Biochemist: A tyrosine on one of the target's strands lies amid this site, with a methionine nearby and several lysines around it. The target is a YhcH/YjgK/YiaL family protein from Eubacteriales, and the design is a 74-residue minibinder.

Target sequence: MILDTLNQAEKYFDLSPRIKMGLEYLQKTDFSQVKDGTYELDGRDVFVAVMSYNSKEKGRFEAHEQYIDIQYIIEGNGEIMGYAPVTELGEMTEAKTEKDIYFYDQAAEGIKLTVKKGMFAIFMPQDGHKPGCMLTVPEPIRKAVVKVRVK

Starting design: MLEPLAYFKEHIESYPGLQEQFEDDFEELKEKYENGEATLAILRQFSDSQLAVFMVKYGYADDPEFLRKVLERQ

Computed backbone of the complex, before any changes:
Amino acid sequence: MILDTLNQAEKYFDLSPRIKMGLEYLQKTDFSQVKDGTYELDGRDVFVAVMSYNSKEKGRFEAHEQYIDIQYIIEGNGEIMGYAPVTELGEMTEAKTEKDIYFYDQAAEGIKLTVKKGMFAIFMPQDGHKPGCMLTVPEPIRKAVVKVRVK
Amino acid sequence: MLEPLAYFKEHIESYPGLQEQFEDDFEELKEKYENGEATLAILRQFSDSQLAVFMVKYGYADDPEFLRKVLERQ
Repeated sequence: MILDTLNQAEKYFDLSPRIKMGLEYLQKTDFSQVKDGTYELDGRDVFVAVMSYNSKEKGRFEAHEQYIDIQYIIEGNGEIMGYAPVTELGEMTEAKTEKDIYFYDQAAEGIKLTVKKGMFAIFMPQDGHKPGCMLTVPEPIRKAVVKVRVK
Repeated sequence: MLEPLAYFKEHIESYPGLQEQFEDDFEELKEKYENGEATLAILRQFSDSQLAVFMVKYGYADDPEFLRKVLERQ
């Protein structure tokens, strides 16, 4: 798992060409000119979901097998992303294989990451995460999630 | 008028991934609405974009009663 500010993104370019493509997109994009939606950077190998929502009190621990998440906070005061290694989440309670998402509803809280505007988190397949949680109260968040295919 | 509704009616196939993050919240909202339990306080927990995506994905995009409640929450 990686947590950093977008102006440090170049430190992570050597992880893979697809991660570099995703991080460069985030650095170069003026999101005030982008509508919410899904945009392919390299077909289904690298794509971005841009979304707007109110943060919530409770989330679900999840993991992905085929994709890496790069979750970037575009606007808002930030959100809590719960983190723990998948091996520490206990039993998988739900699998949505066609959507590449697996839930762990019996997991303990893990580590609470405060991800603020201008910060990104990278979650690999081994990284369980619980995104979208409020800081203190529900409030508006705009987020980009870059999906990077592992293989 | 719920501003993002027209956009998502046309562009639902480029869905922004709100369902991945809020699917359980949307399922609960659907159940509450169908049981007559979707209060203005509950609707205020959601952004305009969340409600627009909900309406398109869950079959309420042309439901004038639901849209009226959503607009009243403001």

How do they meet?

Structural biologist: Mainly through the binder's second helix, which lies across the target's Met51 and Tyr53. All the structures and outcomes we discuss are predictions, not measurements.

Biochemist: Take I12E/Q21M/Q45L. Binder Gln21 touches target Tyr53 and hydrogen-bonds to Lys143 and Lys56, Gln45 bonds through its backbone to target Asn54, and Ile12 has no lasting contact.

Structural biologist: The modelled interface improves, and all three are kept. Met21 gives up the Lys143 bond but stays against Tyr53, while Leu45 retains its backbone bond. Methionine may suit the aromatic neighbor, though its contribution isn't isolated.

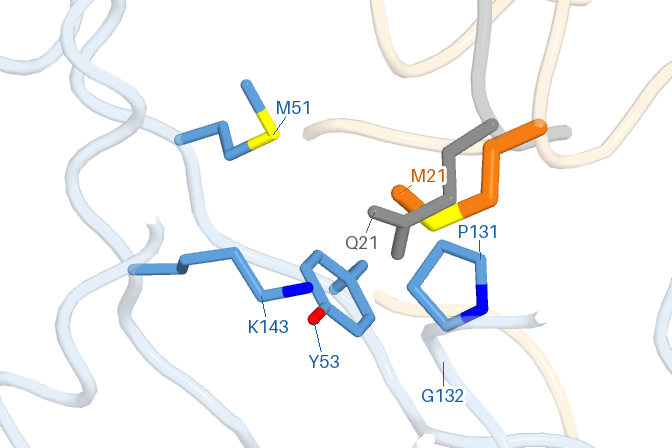
Q21M near target Met51, Tyr53 and Lys143, with the old side chain gray, the new one orange and target residues blue. Dashes in these pictures mark polar contacts in a single prediction; the text counts only contacts that most of the models share.

Biochemist: What about E13T/E23W/D24R? Binder Glu13 has a backbone bond to target Thr38, while Glu23 and Asp24 form salt bridges with target Lys96 and Arg60.

Structural biologist: It is computed to be very unfavorable, with no reliable pose. Removing two acids and facing Arg60 with another arginine probably spoils the charge match.

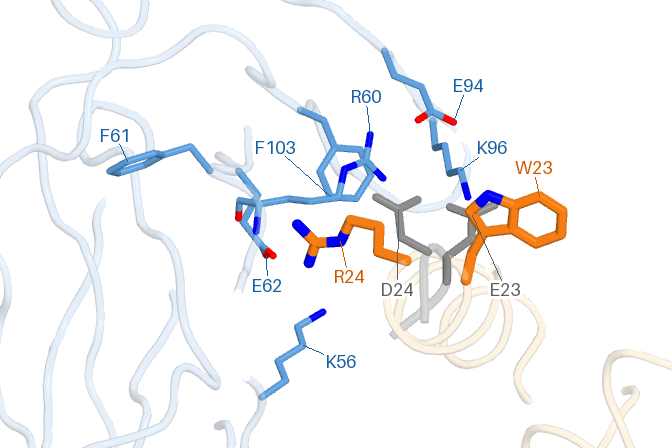
E23W/D24R laid onto the earlier pose, near target Arg60, Glu94 and Lys96.

Biochemist: And L18E? Leu18, on the second helix, rests against target Met51 and Tyr53.

Structural biologist: The modelled interface deteriorates. Glu18 reaches Met51 but loses Tyr53, and a carboxylate is probably costly to bury on this nonpolar patch.

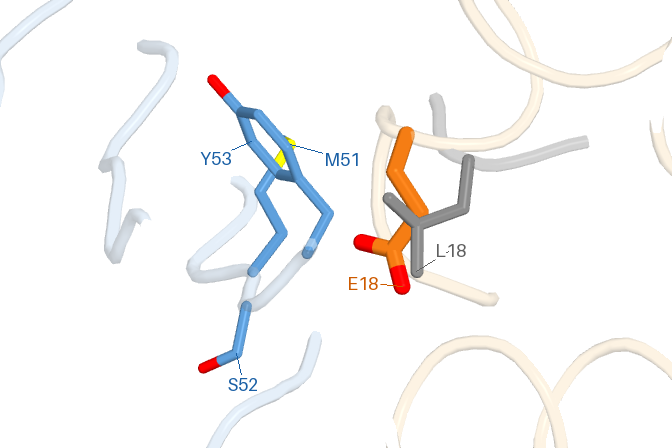
L18E beside target Met51, Ser52 and Tyr53.

Biochemist: P16E replaces a proline in that helix which only grazes target Thr38.

Structural biologist: That is computed to be favorable, so Glu16 stays. It forms a salt bridge with the target's Arg44, although binder Glu20 loses its bridge to target Lys99. Both the added acid and the removal of a helix proline could help.

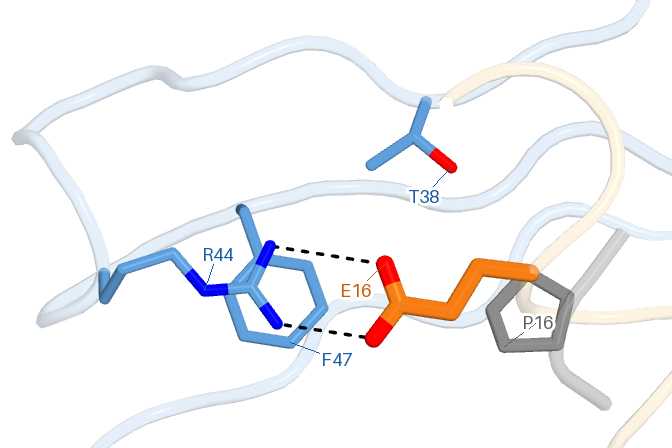
P16E near target Thr38, Arg44 and Phe47.

Biochemist: Next is L5V/G17F/Q19Y/S49N. Binder Gly17 skims target Ala49 and Met51, Ser49 touches target Ser52, and the other two make no regular contact.

Structural biologist: The modelled interface improves, and this becomes the best design so far. Phe17 lies against target Phe47, Ala49 and Lys147, Asn49 hydrogen-bonds to target Asp36, and Glu16 switches to target Lys99. The ring plausibly fills space that glycine leaves empty, but four replacements share the credit.

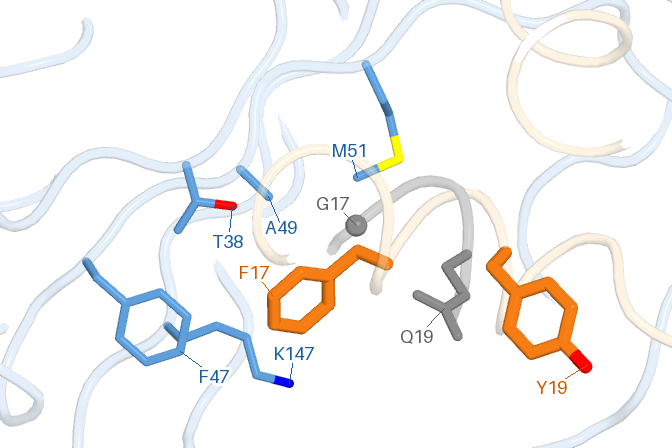
G17F/Q19Y, with target Phe47, Ala49, Met51 and Lys147.

Biochemist: What does M21V do? Binder Met21 now touches target Tyr53 and Pro131, with a backbone bond to Lys56.

Structural biologist: It is computed to be unfavorable. Val21 makes no lasting contact, and binder Leu18 also loses Tyr53. A short, branched side chain probably lacks the reach.

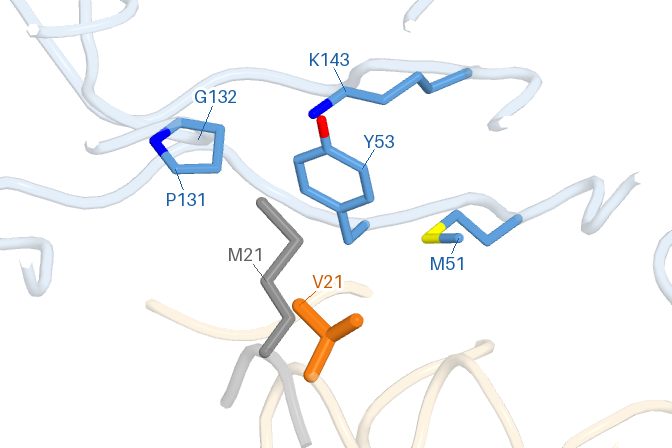
M21V near target Met51, Tyr53 and Pro131.

Biochemist: E13N changes the binder glutamate whose backbone bonds to target Thr38.

Structural biologist: The modelled interface deteriorates. Asn13 touches Thr38 without that bond. Losing the charge near the target's Arg44 may also matter.

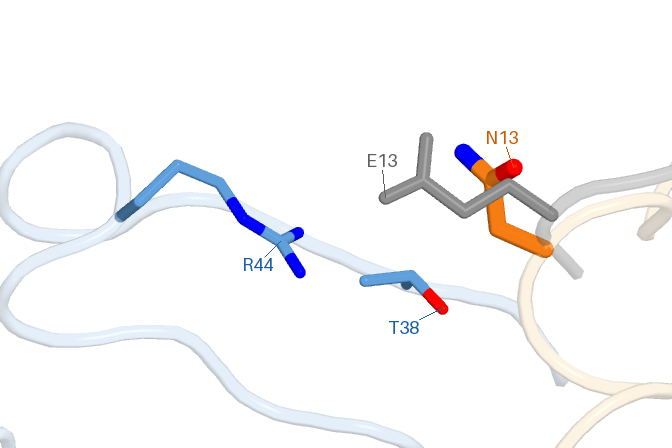
E13N beside target Thr38 and Arg44.

Biochemist: H11N/L40P alters a binder loop and the third helix, where neither residue has a steady hold on the target.

Structural biologist: The pair is computed to be favorable and is carried forward. Neither new residue engages the target, so the contacts don't explain the gain.

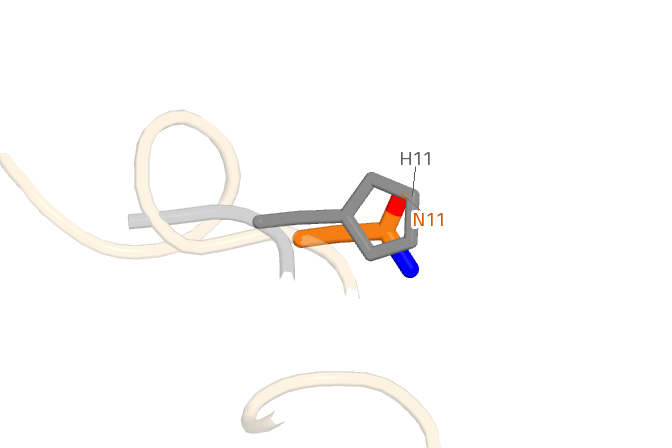
H11N, with no target residue close enough to draw.

Biochemist: Consider Y7V/L18M/E20Q. Binder Tyr7 touches target Lys35 and bonds to the Asp36 backbone, Leu18 spans target Met51 and Tyr53, and Glu20 pairs with target Lys96 and Lys99.

Structural biologist: Here the modelled interface deteriorates. Val7 loses contact, Met18 keeps only Met51, and Gln20 trades the salt bridges for a hydrogen bond to Lys96. Any of these losses could contribute.

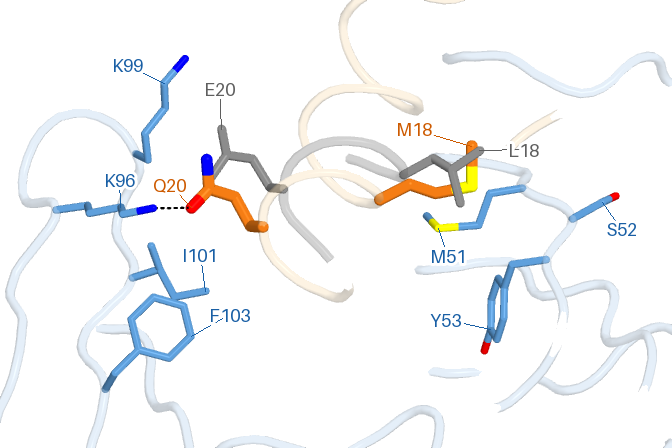
E20Q/L18M with target Met51, Tyr53, Lys96 and Lys99.

Biochemist: And E16K/F22L/E23D/R44Q? Binder Glu16 and Glu23 pair with target Lys99 and Lys96, Phe22 leans on target Tyr53 and Lys56, and the binder's own Arg44 has a backbone bond to target Asn54.

Structural biologist: The modelled interface deteriorates sharply, leaving no trustworthy pose. Lys16 would put a positive charge near Lys99, and the smaller residues at 22 and 23 may fall short of their partners.

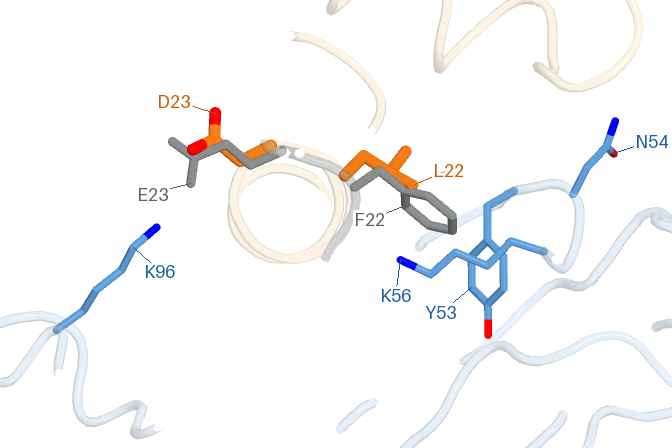
F22L/E23D laid onto the earlier pose, near target Tyr53, Lys56 and Lys96.

Biochemist: L18Q returns to the leucine over target Met51 and Tyr53.

Structural biologist: It is computed to be strongly unfavorable. Gln18 touches Met51 and bonds to the target's Val50 backbone, but Tyr53 contact goes, as do binder Glu20's salt bridges. A new hydrogen bond apparently can't replace leucine's nonpolar fit.

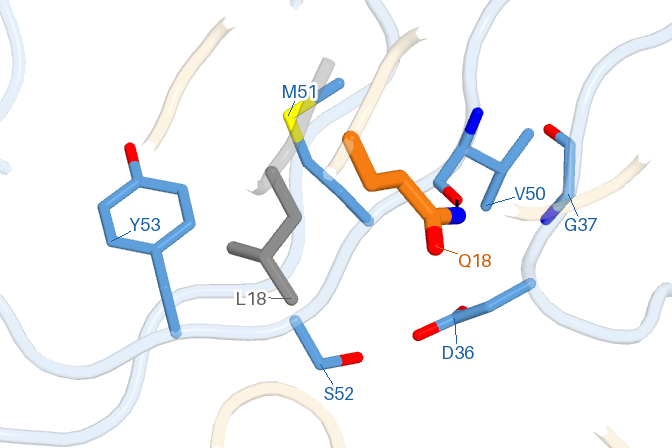
L18Q near target Val50, Met51 and Tyr53.

Biochemist: How about Y7D/E13S/M21L/R44Q? In the binder, Tyr7 meets target Lys35 and Asp36, Met21 meets target Tyr53, Pro131 and Lys56, and the backbones of Glu13 and Arg44 bond to target Thr38 and Asn54.

Structural biologist: The combination is computed to be unfavorable. Asp7 gains a salt bridge with Lys35, and Ser13 and Leu21 preserve the old contacts. However, Gln44 only brushes Asn54 and binder Leu18 loses target Met51, so no single cause stands out.

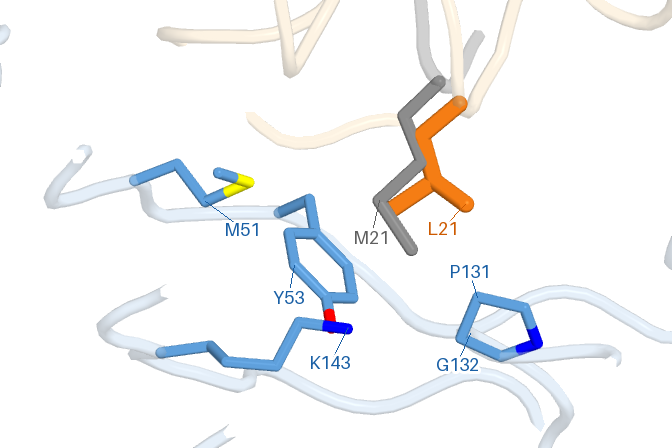
M21L near target Met51, Tyr53 and Pro131.

Biochemist: Then F17K/D25Y/S47T. Binder Phe17 covers target Phe47 and Ala49, Asp25 pairs with target Lys56, and Ser47, in a loop, meets target Ser52 and Tyr53.

Structural biologist: The modelled interface deteriorates badly. Lys17 keeps those neighbors but sits close to target Lys147, Tyr25 touches Lys56 without a salt bridge, and Thr47 meets target Tyr53 and Asn54. Binder Asp24 also loses target Arg60, so poorer charge pairing is a likely cause.

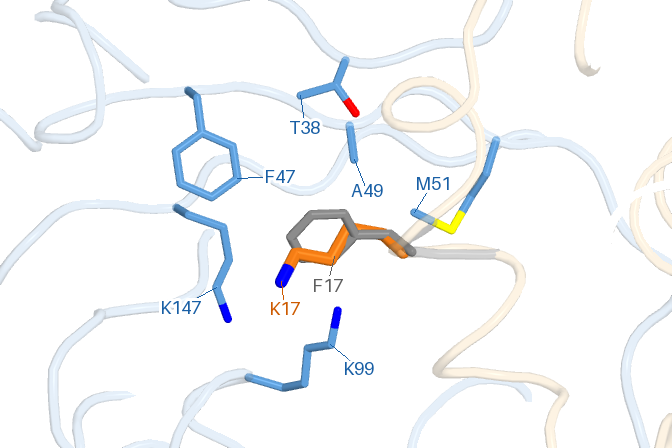
F17K with target Phe47, Ala49 and Lys147.

Biochemist: E13M/R44K changes the binder residues with backbone bonds to target Thr38 and Asn54.

Structural biologist: This is computed to be highly unfavorable. Met13 rests on the target's Thr38 and Arg44, Lys44 hardly reaches Asn54, and both bonds vanish. Binder Tyr7 and Asn49 also release target Asp36, suggesting that this polar edge loosens.

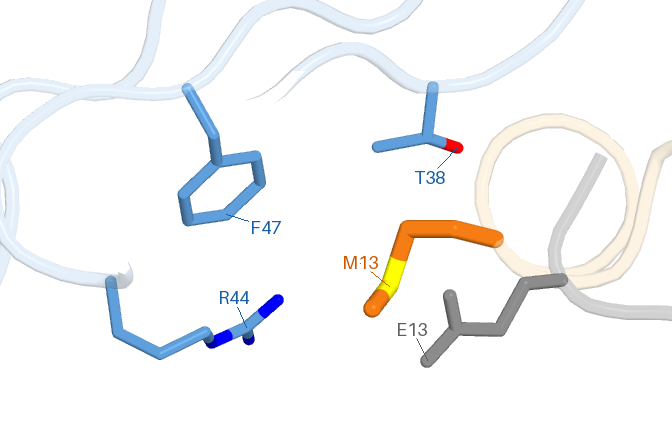
E13M beside target Thr38, Arg44 and Phe47.

Biochemist: What of F17E/E20Y/N49F? Binder Phe17 sits on target Phe47 and Ala49, Glu20 pairs with target Lys96 and Lys99, and Asn49 meets target Asp36 and Ser52.

Structural biologist: The modelled interface deteriorates. Glu17 touches target Ala49 and Met51 but not Phe47. Tyr20 lies along the lysines and Phe49 against Asp36, where mere contact probably can't make up for lost salt bridges and hydrogen bonding.

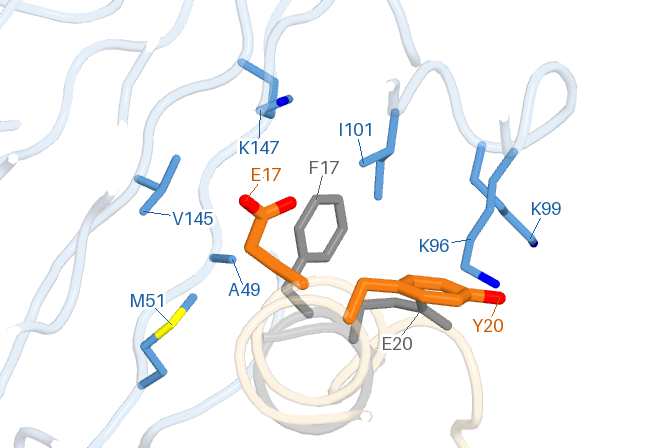
F17E/E20Y with target Ala49, Met51, Lys96 and Lys99.

Biochemist: Now S14N/L18R/D25W. Binder Ser14 lightly touches target Asp36, Gly37 and Thr38, Leu18 covers target Met51 and Tyr53, and Asp25 pairs with target Lys56.

Structural biologist: The variant is computed to be severely unfavorable, and no pose is convincing. Arginine on the nonpolar patch is a likely culprit, given the other replacements at 18, though Asp25's charge goes too.

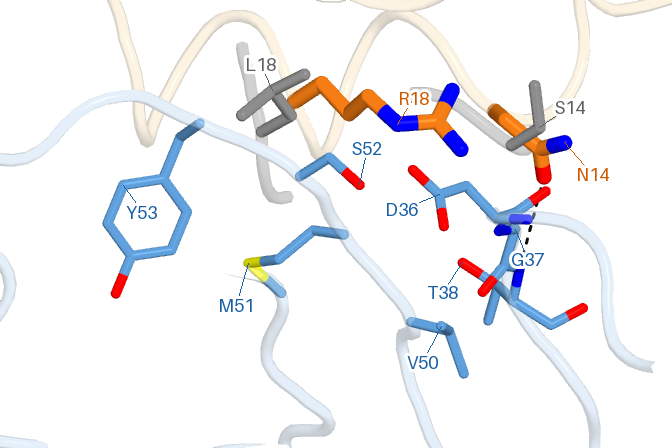
L18R/S14N laid onto the earlier pose, near target Gly37, Thr38, Met51 and Tyr53.

Biochemist: Y7R replaces the first-helix tyrosine that meets target Lys35 and Asp36.

Structural biologist: The modelled interface is essentially unchanged, so the best design so far keeps Tyr7. Arg7 has no lasting contact, which suggests the tyrosine's contacts are dispensable.

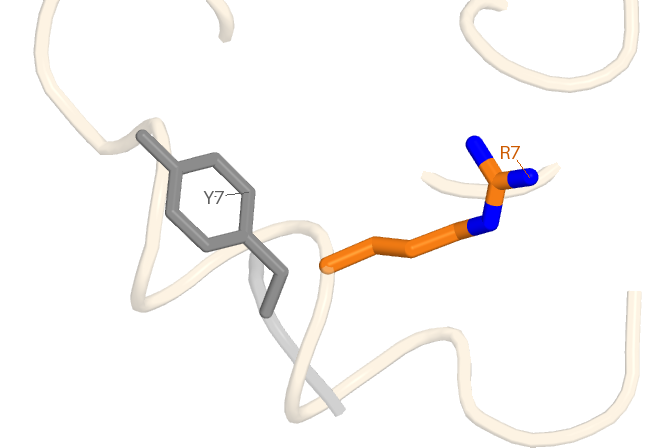
Y7R, with the old binder laid onto the new pose and no target residue close enough to draw.

Biochemist: And F17W/D25N? Binder Phe17 lies on target Phe47 and Ala49, and Asp25 pairs with target Lys56.

Structural biologist: The modelled interface deteriorates greatly. The binder shifts, taking Trp17 to target Gln8 and Asn25 to target Thr114. Tryptophan may be too bulky for the original spot, or the lost salt bridge may unseat the helix.

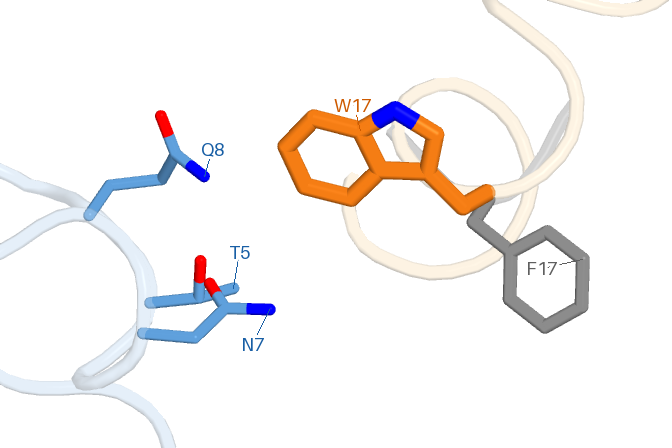
F17W near target Thr5, Asn7 and Gln8, with the old binder laid onto the new pose.

Biochemist: Y15F removes a hydroxyl from a second-helix residue with no regular target contact.

Structural biologist: It is computed to be favorable and is kept. Phe15 makes no steady contact either, but binder Phe17 gains target Met51 and Glu13 now bonds to target Thr38 through its side chain, while Asn49 loses target Asp36. The effect looks indirect, perhaps a slight reseating of the helix.

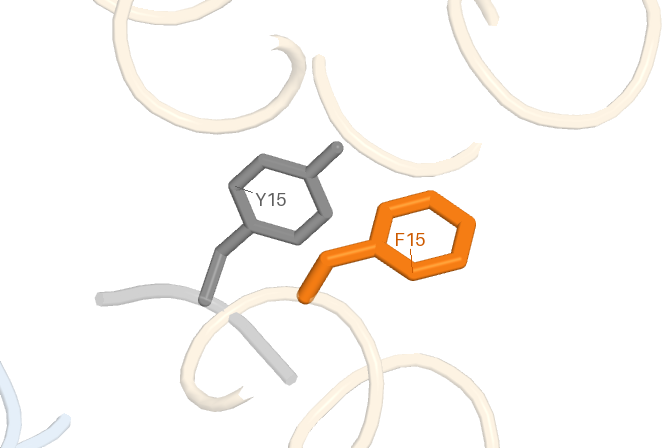
Y15F, with no target residue close enough to draw.

Biochemist: Which design is best overall?

Structural biologist: That one, carrying L5V/H11N/I12E/Y15F/P16E/G17F/Q19Y/Q21M/L40P/Q45L/S49N. Its interface is confidently predicted and is computed to be far more favorable than the starting one.

Final design: MLEPVAYFKENEESFEFLYEMFEDDFEELKEKYENGEATPAILRLFSDNQLAVFMVKYGYADDPEFLRKVLERQ

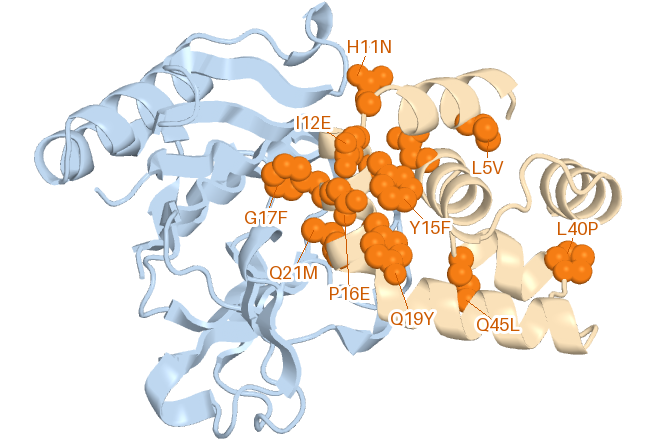
The final complex, with the target pale blue, the binder pale orange and side chains that differ from the start as orange spheres.

Biochemist: So what does this target want from a binder?

Structural biologist: The predictions favor a helix with a nonpolar center and acidic flanks. Binder Phe17, Leu18, Met21 and Phe22 cover the target's Phe47, Ala49, Met51 and Tyr53. The clearest evidence is for leucine at 18 and for more reach than valine offers at 21.

Around them, binder Glu13 pairs with target Arg44, Glu16 with Lys99, Glu20 with Lys96 and Lys99, Glu23 with Lys96 and Arg60, Asp24 with Arg60, and Asp25 with Lys56. Binder Leu45, Asn49 and Gln50 add hydrogen bonds along target Ser52 and Asn54, while position 7 seems more tolerant.

The predictions argue against polar side chains at 18 and against replacing Glu13 with asparagine. Less certainly, because those replacements come in groups, they discourage a charge or a larger ring at 17, removing the other acids, and placing positive charges opposite the target's lysines and arginines.